# Design review: a minibinder against a plasmid stabilization protein

A lone tryptophan sits on a strand of the target, a plasmid stabilization system protein from Gammaproteobacteria. The binding site spans that strand and neighboring helices, where hydrophobic residues mix with charged ones.

Target sequence: MPCEIVWLPSAARDVDRLRSCIKSENPLAAQRAAKRIIEGVNIPQENPEAGAPVAGFIDYRVLMLTFGAGEYIIRYRRETVTRVVIIRVSHSKEDNF

The 63-residue starting binder: MEEQKRRLREAAKGLSPRAARFYVDLFDDLTGAGVSPERALQLLASMVRSVRRALAEMYEARQ

Here is the predicted structure of the unmutated complex.
Amino acid sequence: MPCEIVWLPSAARDVDRLRSCIKSENPLAAQRAAKRIIEGVNIPQENPEAGAPVAGFIDYRVLMLTFGAGEYIIRYRRETVTRVVIIRVSHSKEDNF
Amino acid sequence: MEEQKRRLREAAKGLSPRAARFYVDLFDDLTGAGVSPERALQLLASMVRSVRRALAEMYEARQ
């Protein structure tokens, strides 16, 4: 049974920021990035254990989504057996935020 | 497509007018990448509902 996906407001803002960073220079890449990220949450929805565990934080996981020469990083937490919370979204070439 | 976008704009305005702009822009990006308008609406309306739920739960936890 697929999990419910809950987006924190911070994760939604992350998506806006990541998409905006490339949109003025490469609108087609911005479109593909949006698709990659939004459809990528199907992975933890169907398999919450797909991401790598985060040391020191039980139930927290990180999923890497390849995109171009880098990857998008989805940080999520399994809140219950049927609920996954998307906490942050970042790109591999960003500083932590 | 206009109907799906209108529904998304109205749902997102419940959060804020700025949120409506964000979700409509995201809808345009998804459909521009080849996602059907029906699927794009499904994904983004679900996202709007989950953000609203998360905000409501934060307010209730302060009680």

Broadly, the binder's second helix faces the target's helices, and its third runs along the strand. All structures and effects on binding here come from computation, with nothing measured experimentally. Each candidate is made from the best design so far, the incumbent, and compared with it.

## 1. D29Y and S50Y

Binder Asp29, in helix 2, forms salt bridges with target Arg19 and Lys23. Binder Ser50, in helix 3, touches target Val6 and hydrogen-bonds to the Trp7 backbone.

In simulations, this candidate is predicted to bind far less favorably than the incumbent, and no reliable pose emerges. The tyrosines probably sacrifice both charge pairing and a close fit against the strand.

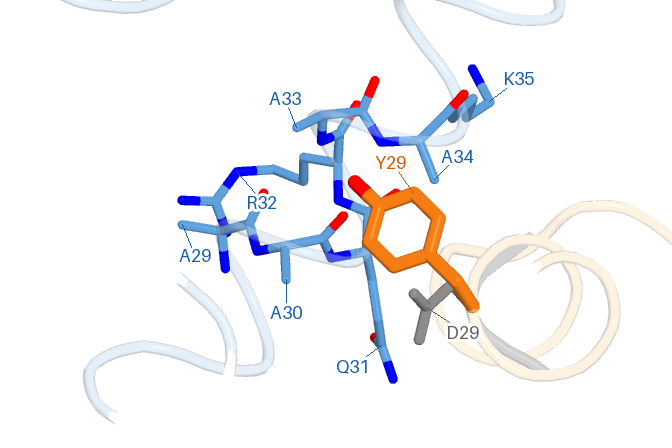
D29Y is overlaid on the incumbent's pose near target Gln31 and Lys35, with the old side chain gray, the new one orange and target residues blue. In every panel, a dashed line is a polar contact in that particular model; a bond that most other predictions lack is treated as absent in the text.

## 2. G32S and L43Y

Binder Gly32 grazes target Gln31, and binder Leu43 rests on target Ile38.

With both mutations applied, predicted binding is about maintained, so neither is kept. Ser32 meets target Gln31, while Tyr43 retains target Ile38, reaches Glu39 and hydrogen-bonds to Asn42. The extra contacts bring no evident advantage.

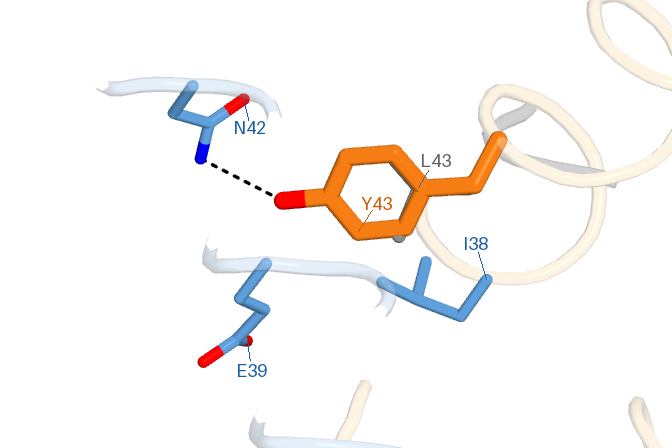
L43Y is shown with target Ile38, Glu39 and Asn42.

## 3. S50E and L55W

Both positions lie in binder helix 3, where Ser50 bonds to the target's Trp7 backbone and Leu55 covers target Pro9.

The computed effect on binding is strongly unfavorable, and the binder's placement is uncertain. Glutamate cannot donate a hydrogen bond as serine can, which may matter, though the bulky tryptophan could also contribute.

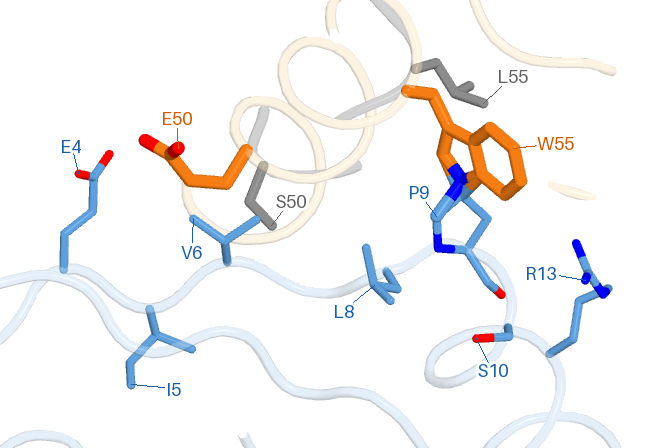
S50E and L55W appear beside target Val6, Leu8 and Pro9.

## 4. F22I and R53V

Binder Phe22 lies against target Val15 and Asp16. Binder Arg53 pairs with target Glu4 but sits near the like-charged Arg83.

This candidate is predicted to bind about as favorably as the incumbent, which stays. Ile22 keeps only target Asp16, Val53 makes no lasting contact, and binder Leu26 gains target Arg19. Relief from repulsion may offset the lost salt bridge.

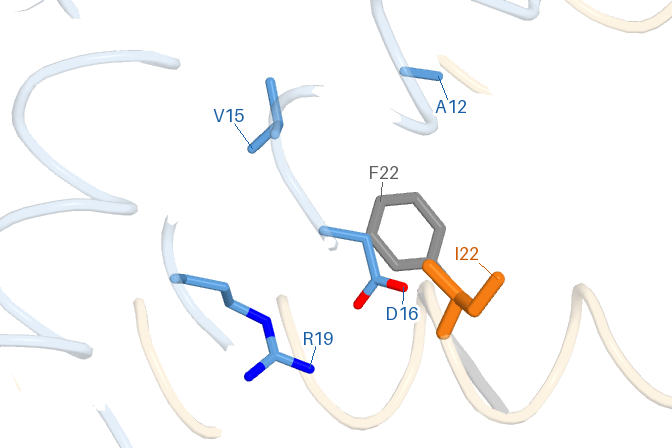
F22I is shown with target Val15, Asp16 and Arg19.

## 5. L26I and S50Y

Binder Leu26 contacts target Val15 from helix 2, while binder Ser50 sits against the target strand.

With these mutations, binding is expected to fall sharply. No dependable pose results, but Tyr50 is shared with the first candidate, suggesting crowding at the strand.

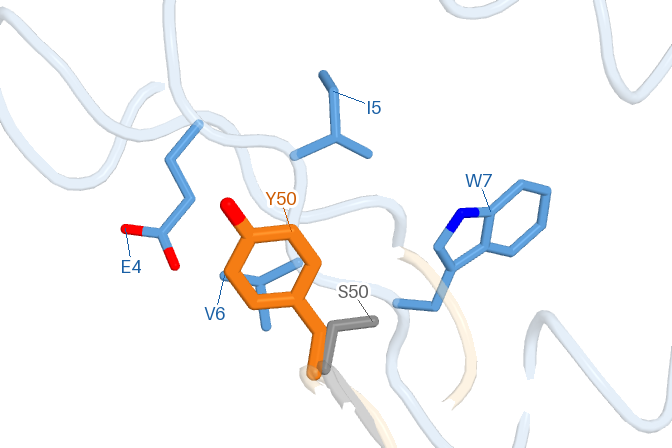
S50Y is overlaid on the incumbent's pose beside target Val6 and Trp7.

## 6. Y23W and S50L

Binder Tyr23 only brushes target Ala12, whereas binder Ser50 engages target Val6 and Trp7.

The predicted effect on binding is very unfavorable, leaving the contacts unresolved. Leucine adds bulk and removes the hydroxyl, a plausible cause that cannot be separated from the change at position 23.

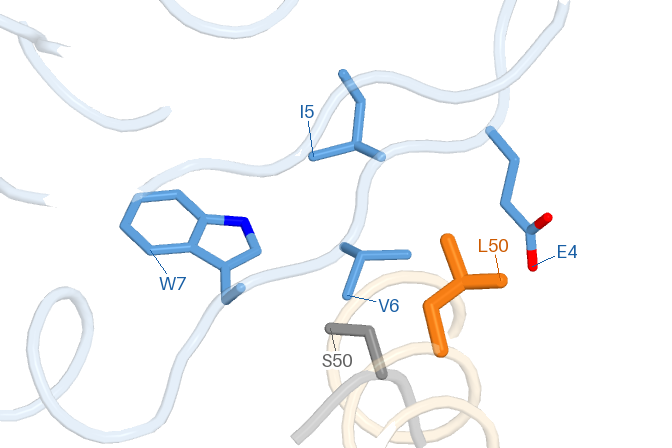
S50L faces target Ile5, Val6 and Trp7.

## 7. D29N, L43A and L55F

Binder Asp29 pairs with target Arg19 and Lys23, while binder Leu43 and Leu55 cover target Ile38 and Pro9, respectively.

In simulations, this candidate is predicted to bind less favorably. Asn29 keeps target Gln31 but loses the salt bridges, and Ala43 and Phe55 hardly reach their partners. Binder Val51 and Arg53 also lose target Trp7 and Glu4. New salt bridges, from binder Arg18 to target Asp16 and binder Asp25 to target Lys23, apparently cannot compensate.

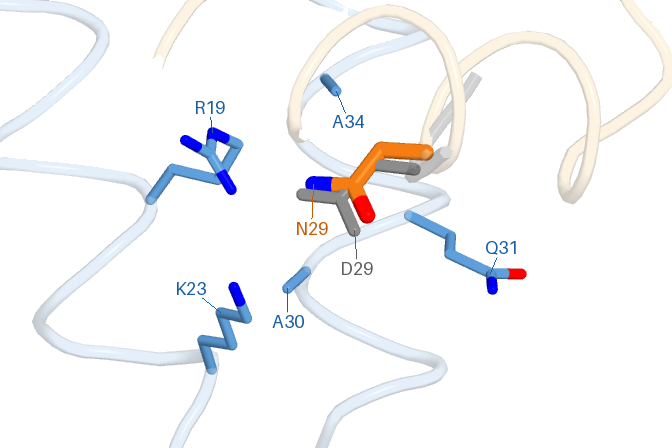
D29N is shown with target Arg19, Lys23 and Gln31.

## 8. L26G and S50A

Both mutations shrink binder residues: Leu26, on target Val15, and Ser50, bonded to the target's Trp7 backbone.

With the pair applied, predicted binding is greatly reduced, and the pose is unreliable. Alanine is unlikely to crowd the strand, so the missing hydroxyl may matter. Glycine could also cost hydrophobic contact and loosen helix 2.

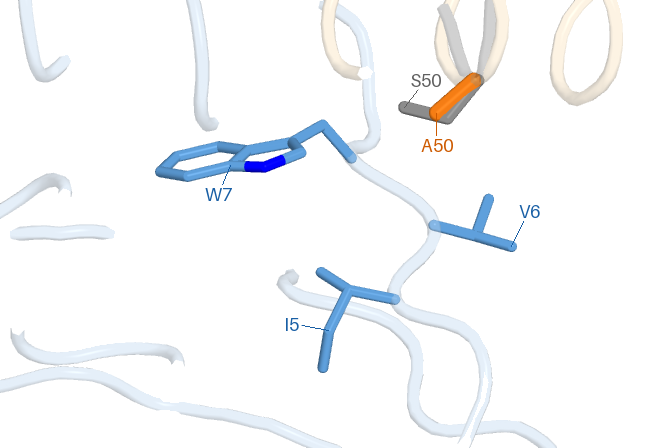
S50A is overlaid on the incumbent's pose near target Ile5, Val6 and Trp7.

## 9. D29Q and V35K

Binder Asp29 balances target Arg19 and Lys23. Binder Val35, in the loop between helices 2 and 3, touches target Lys35.

The computed effect on binding is strongly unfavorable, with no settled pose. Removing an acid and adding a lysine probably suits this positively charged surface poorly.

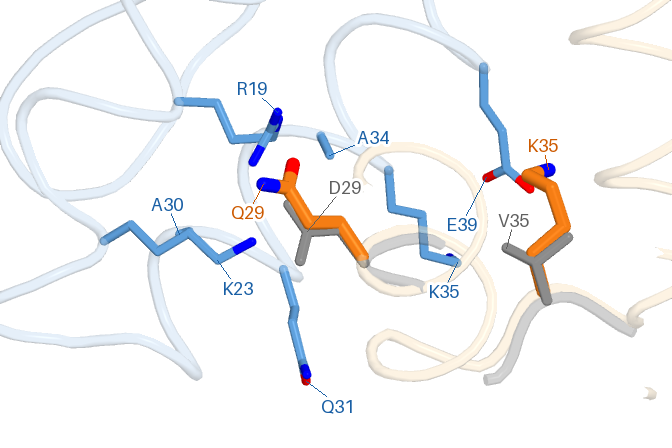
D29Q and V35K are overlaid on the incumbent's pose near target Arg19, Lys23 and Lys35.

## 10. L30K, A33W and R53W

Binder Leu30 nestles among target Ala34, Lys35 and Ile38. Binder Ala33 meets target Gln31 and Lys35, and binder Arg53 pairs with target Glu4.

This candidate is expected to bind far less favorably and cannot be placed reliably. Burying a charge at position 30 is a likely cost, although either tryptophan could interfere.

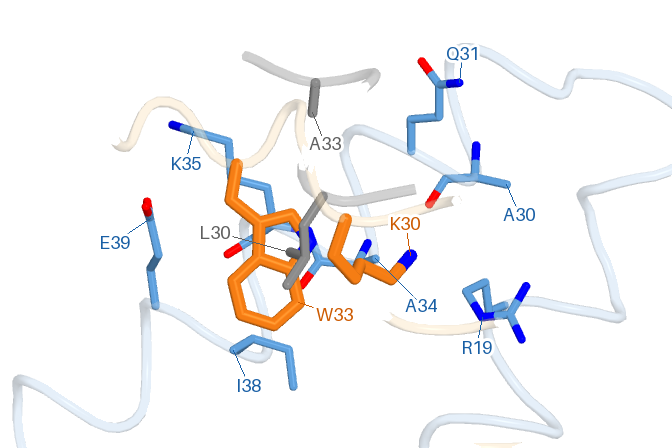
A33W and L30K are overlaid on the incumbent's pose beside target Gln31, Ala34, Lys35 and Ile38.

## 11. A33L, S50F and R53F

Binder Ala33 touches target Gln31 and Lys35, while binder Ser50 and Arg53 make polar contacts with target Trp7 and Glu4.

With these mutations, binding is expected to decline. Losing the polar contacts may be responsible, but without a trustworthy pose, the milder loss than in earlier Ser50 candidates is unexplained.

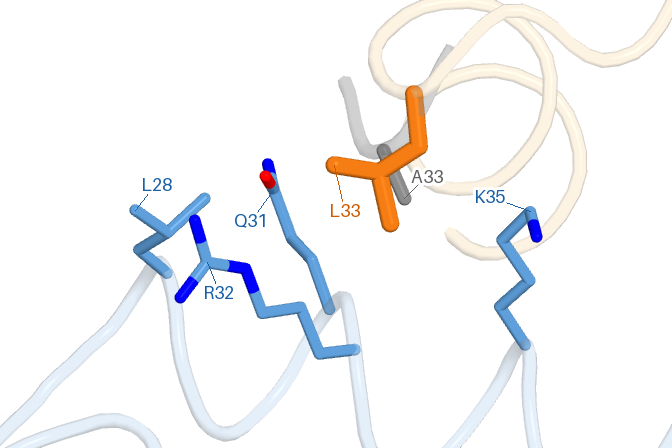
A33L appears beside target Gln31, Arg32 and Lys35.

## 12. V35D and S50M

Binder Val35 leans on target Lys35, and binder Ser50 bonds to the target strand.

The predicted effect on binding is very unfavorable, and the geometry is uncertain. Aspartate could in principle pair with the lysine, but methionine's length and lack of a hydroxyl may outweigh any benefit.

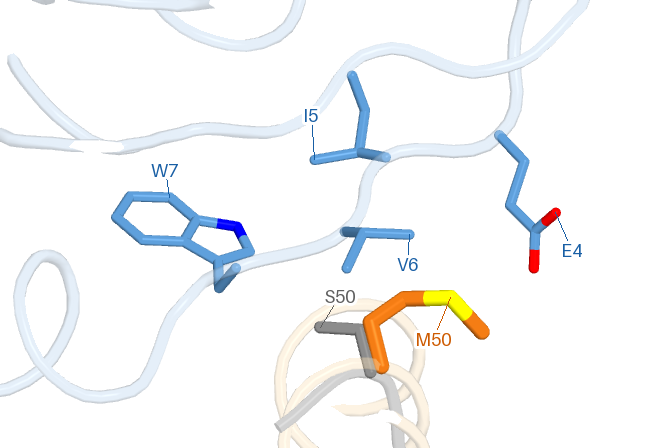
S50M is shown with target Ile5, Val6 and Trp7.

## 13. A33Q and M47V

Binder Ala33 contacts target Gln31 and Lys35, while binder Met47 spans target Trp7 and Ala12.

In simulations, this candidate is predicted to bind less favorably. Gln33 hydrogen-bonds to target Gln31 and reaches Arg32, but Val47 keeps only target Trp7. Binder Asp25 gains a salt bridge to target Arg19, while binder Asp29 and Leu30 lose target Lys23 and Ala34, respectively. Helix 2 may be shifting into a poorer fit.

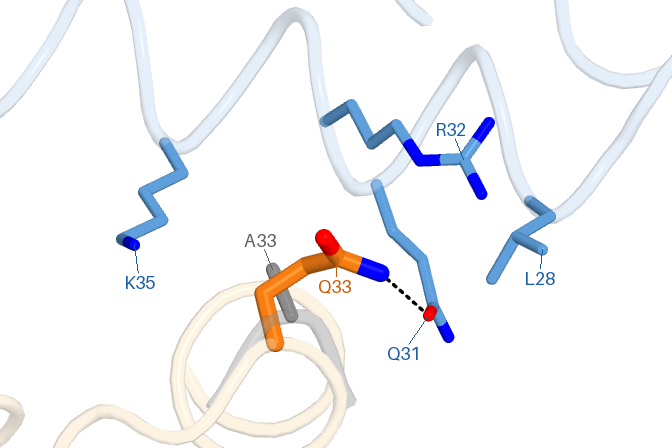
A33Q faces target Gln31, Arg32 and Lys35.

## 14. Y23L, D25Y and S50L

Binder Tyr23 and Asp25 skim target Ala12 and Arg19, respectively, and binder Ser50 holds the target's Trp7 backbone.

With all three applied, computed binding drops steeply, and no clear pose forms. Leu50 is again suspect, though it is never tested alone.

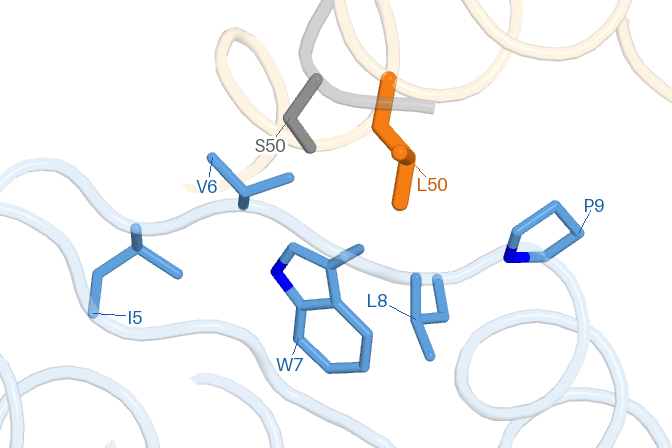
S50L appears with target Val6, Trp7 and Leu8.

## 15. D25L and A33D

Binder Asp25 lies just within reach of target Arg19, and binder Ala33 rests against target Gln31 and Lys35.

The modelled effect on binding is unfavorable, even though Leu25 contacts target Arg19 and Asp33 forms a salt bridge with target Lys35. These contacts do not explain the loss. Stripping water from the new aspartate is one possible cost.

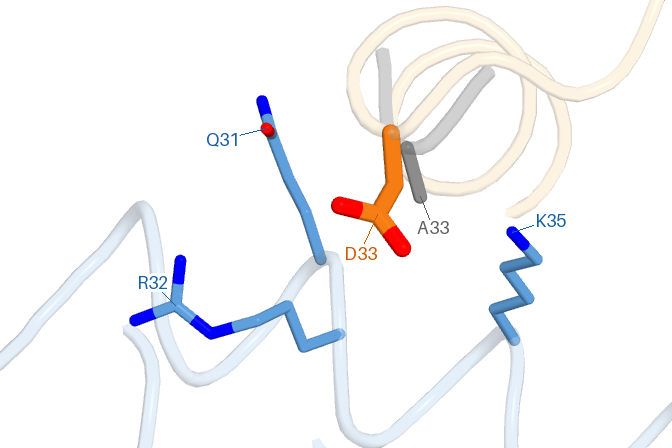
A33D is shown with target Gln31, Arg32 and Lys35.

## 16. V35M, L43K and S46N

Binder Val35 touches target Lys35, binder Leu43 touches target Ile38, and binder Ser46 has no steady partner.

In simulations, this candidate is predicted to bind more favorably, and it becomes the incumbent. Met35 reaches target Glu39, Lys43 keeps target Ile38 while hydrogen-bonding to Asn42, and Asn46 bonds to the target's Ile5 backbone. Binder Ala33 adds a backbone hydrogen bond with target Lys35. The new bonds plausibly help, but no single mutation can be credited: Tyr43 also reaches Asn42, without a predicted gain.

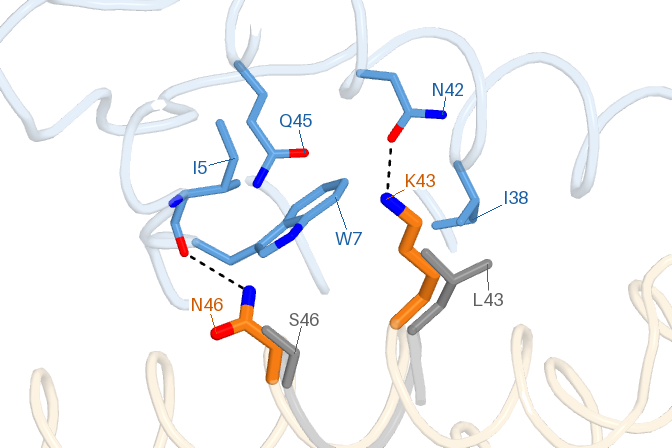
L43K and S46N appear beside target Ile5, Ile38 and Asn42.

## 17. R18F and F22K

In the new incumbent, binder Arg18 forms a salt bridge with target Asp16, and binder Phe22 covers target Val15 and Asp16.

With both mutations, predicted binding is roughly unchanged, and neither is kept. Phe18 has no steady contact, while Lys22 touches target Asp16. This edge of the interface appears tolerant.

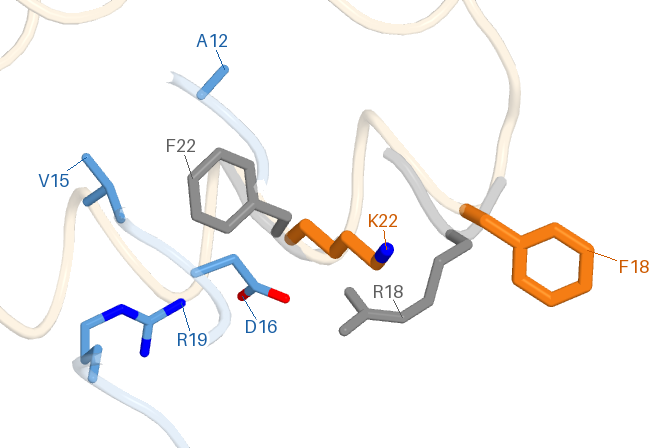
F22K and R18F are shown with target Val15, Asp16 and Arg19.

## 18. V24Q and A54V

Binder Val24 has no lasting target contact, and binder Ala54, in helix 3, touches target Pro9.

The computed effect on binding is favorable, so both carry forward. Val54 covers target Leu8 as well as Pro9, although binder Met47 loses target Ala12. Fuller hydrophobic packing is a likely reason, but Gln24, still without a partner, could act indirectly.

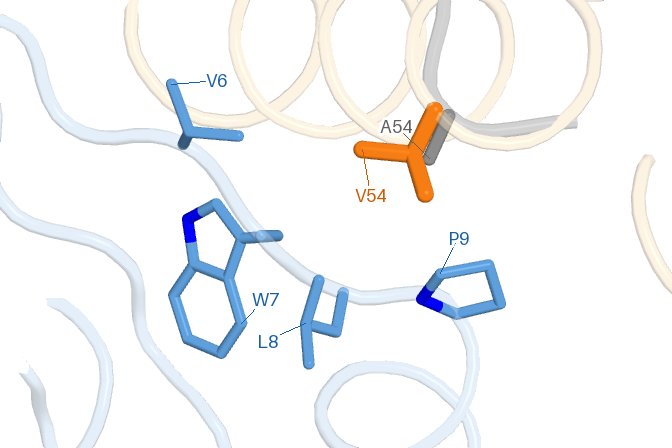
A54V sits beside target Trp7, Leu8 and Pro9.

## 19. S50T and A56R

Binder Ser50 touches target Val6 and bonds to the Trp7 backbone, while binder Ala56 makes no steady contact.

This candidate is predicted to bind more favorably and becomes the incumbent. Thr50 preserves serine's interactions, Arg56 finds no stable partner, and binder Arg49 gains a salt bridge to target Glu4. Among the replacements tried at position 50, only threonine keeps a short side chain with a hydroxyl, which probably explains its tolerance. The gain itself belongs to the pair.

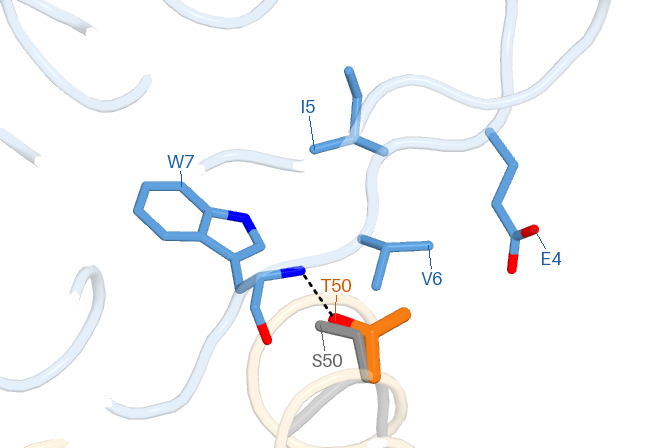
S50T is shown with target Glu4, Val6 and Trp7.

## What the target wants

The best design overall is candidate 19: MEEQKRRLREAAKGLSPRAARFYQDLFDDLTGAGMSPERALQKLANMVRTVRRVLREMYEARQ

It carries V24Q, V35M, L43K, S46N, S50T, A54V and A56R. Its interface is modelled with confidence, and it is predicted to bind far better than the start.

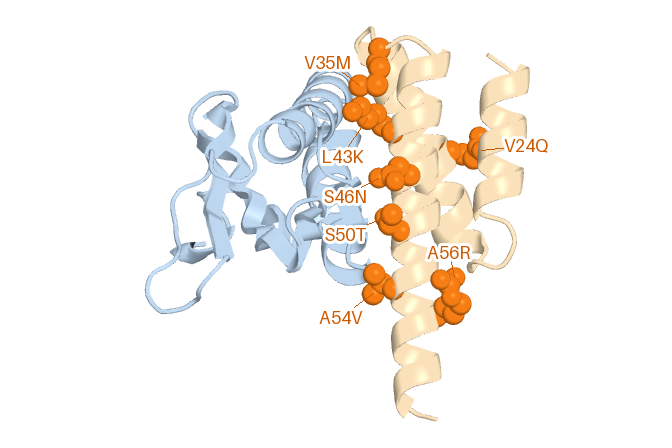
The final complex shows the target in pale blue and the binder in pale orange, with side chains that differ from the start as orange spheres.

Along the target strand, the predictions favor hydrogen bonds to the backbone: a small hydroxyl residue at binder position 50 for target Trp7, and asparagine at 46 for target Ile5. Hydrophobic binder residues at 47, 51, 54 and 55 cover target Trp7, Leu8 and Pro9. Binder Arg49 and Arg53 pair with target Glu4, though Arg53 appears replaceable.

Against the target helices, they favor aspartate at binder position 29 for target Arg19 and Lys23, leucines at binder positions 26 and 30, and alanine at 33. Position 43 seems to suit a long side chain with a polar tip, spanning target Ile38 and Asn42, with binder Met35 nearby on target Glu39. Binder positions 18 and 22 allow some variation.

The predictions disfavor candidates that lose the short hydroxyl side chain at 50, neutralize 29, enlarge 33, or put lysine at 30 or 35. Because every candidate combines mutations, these preferences remain inferences.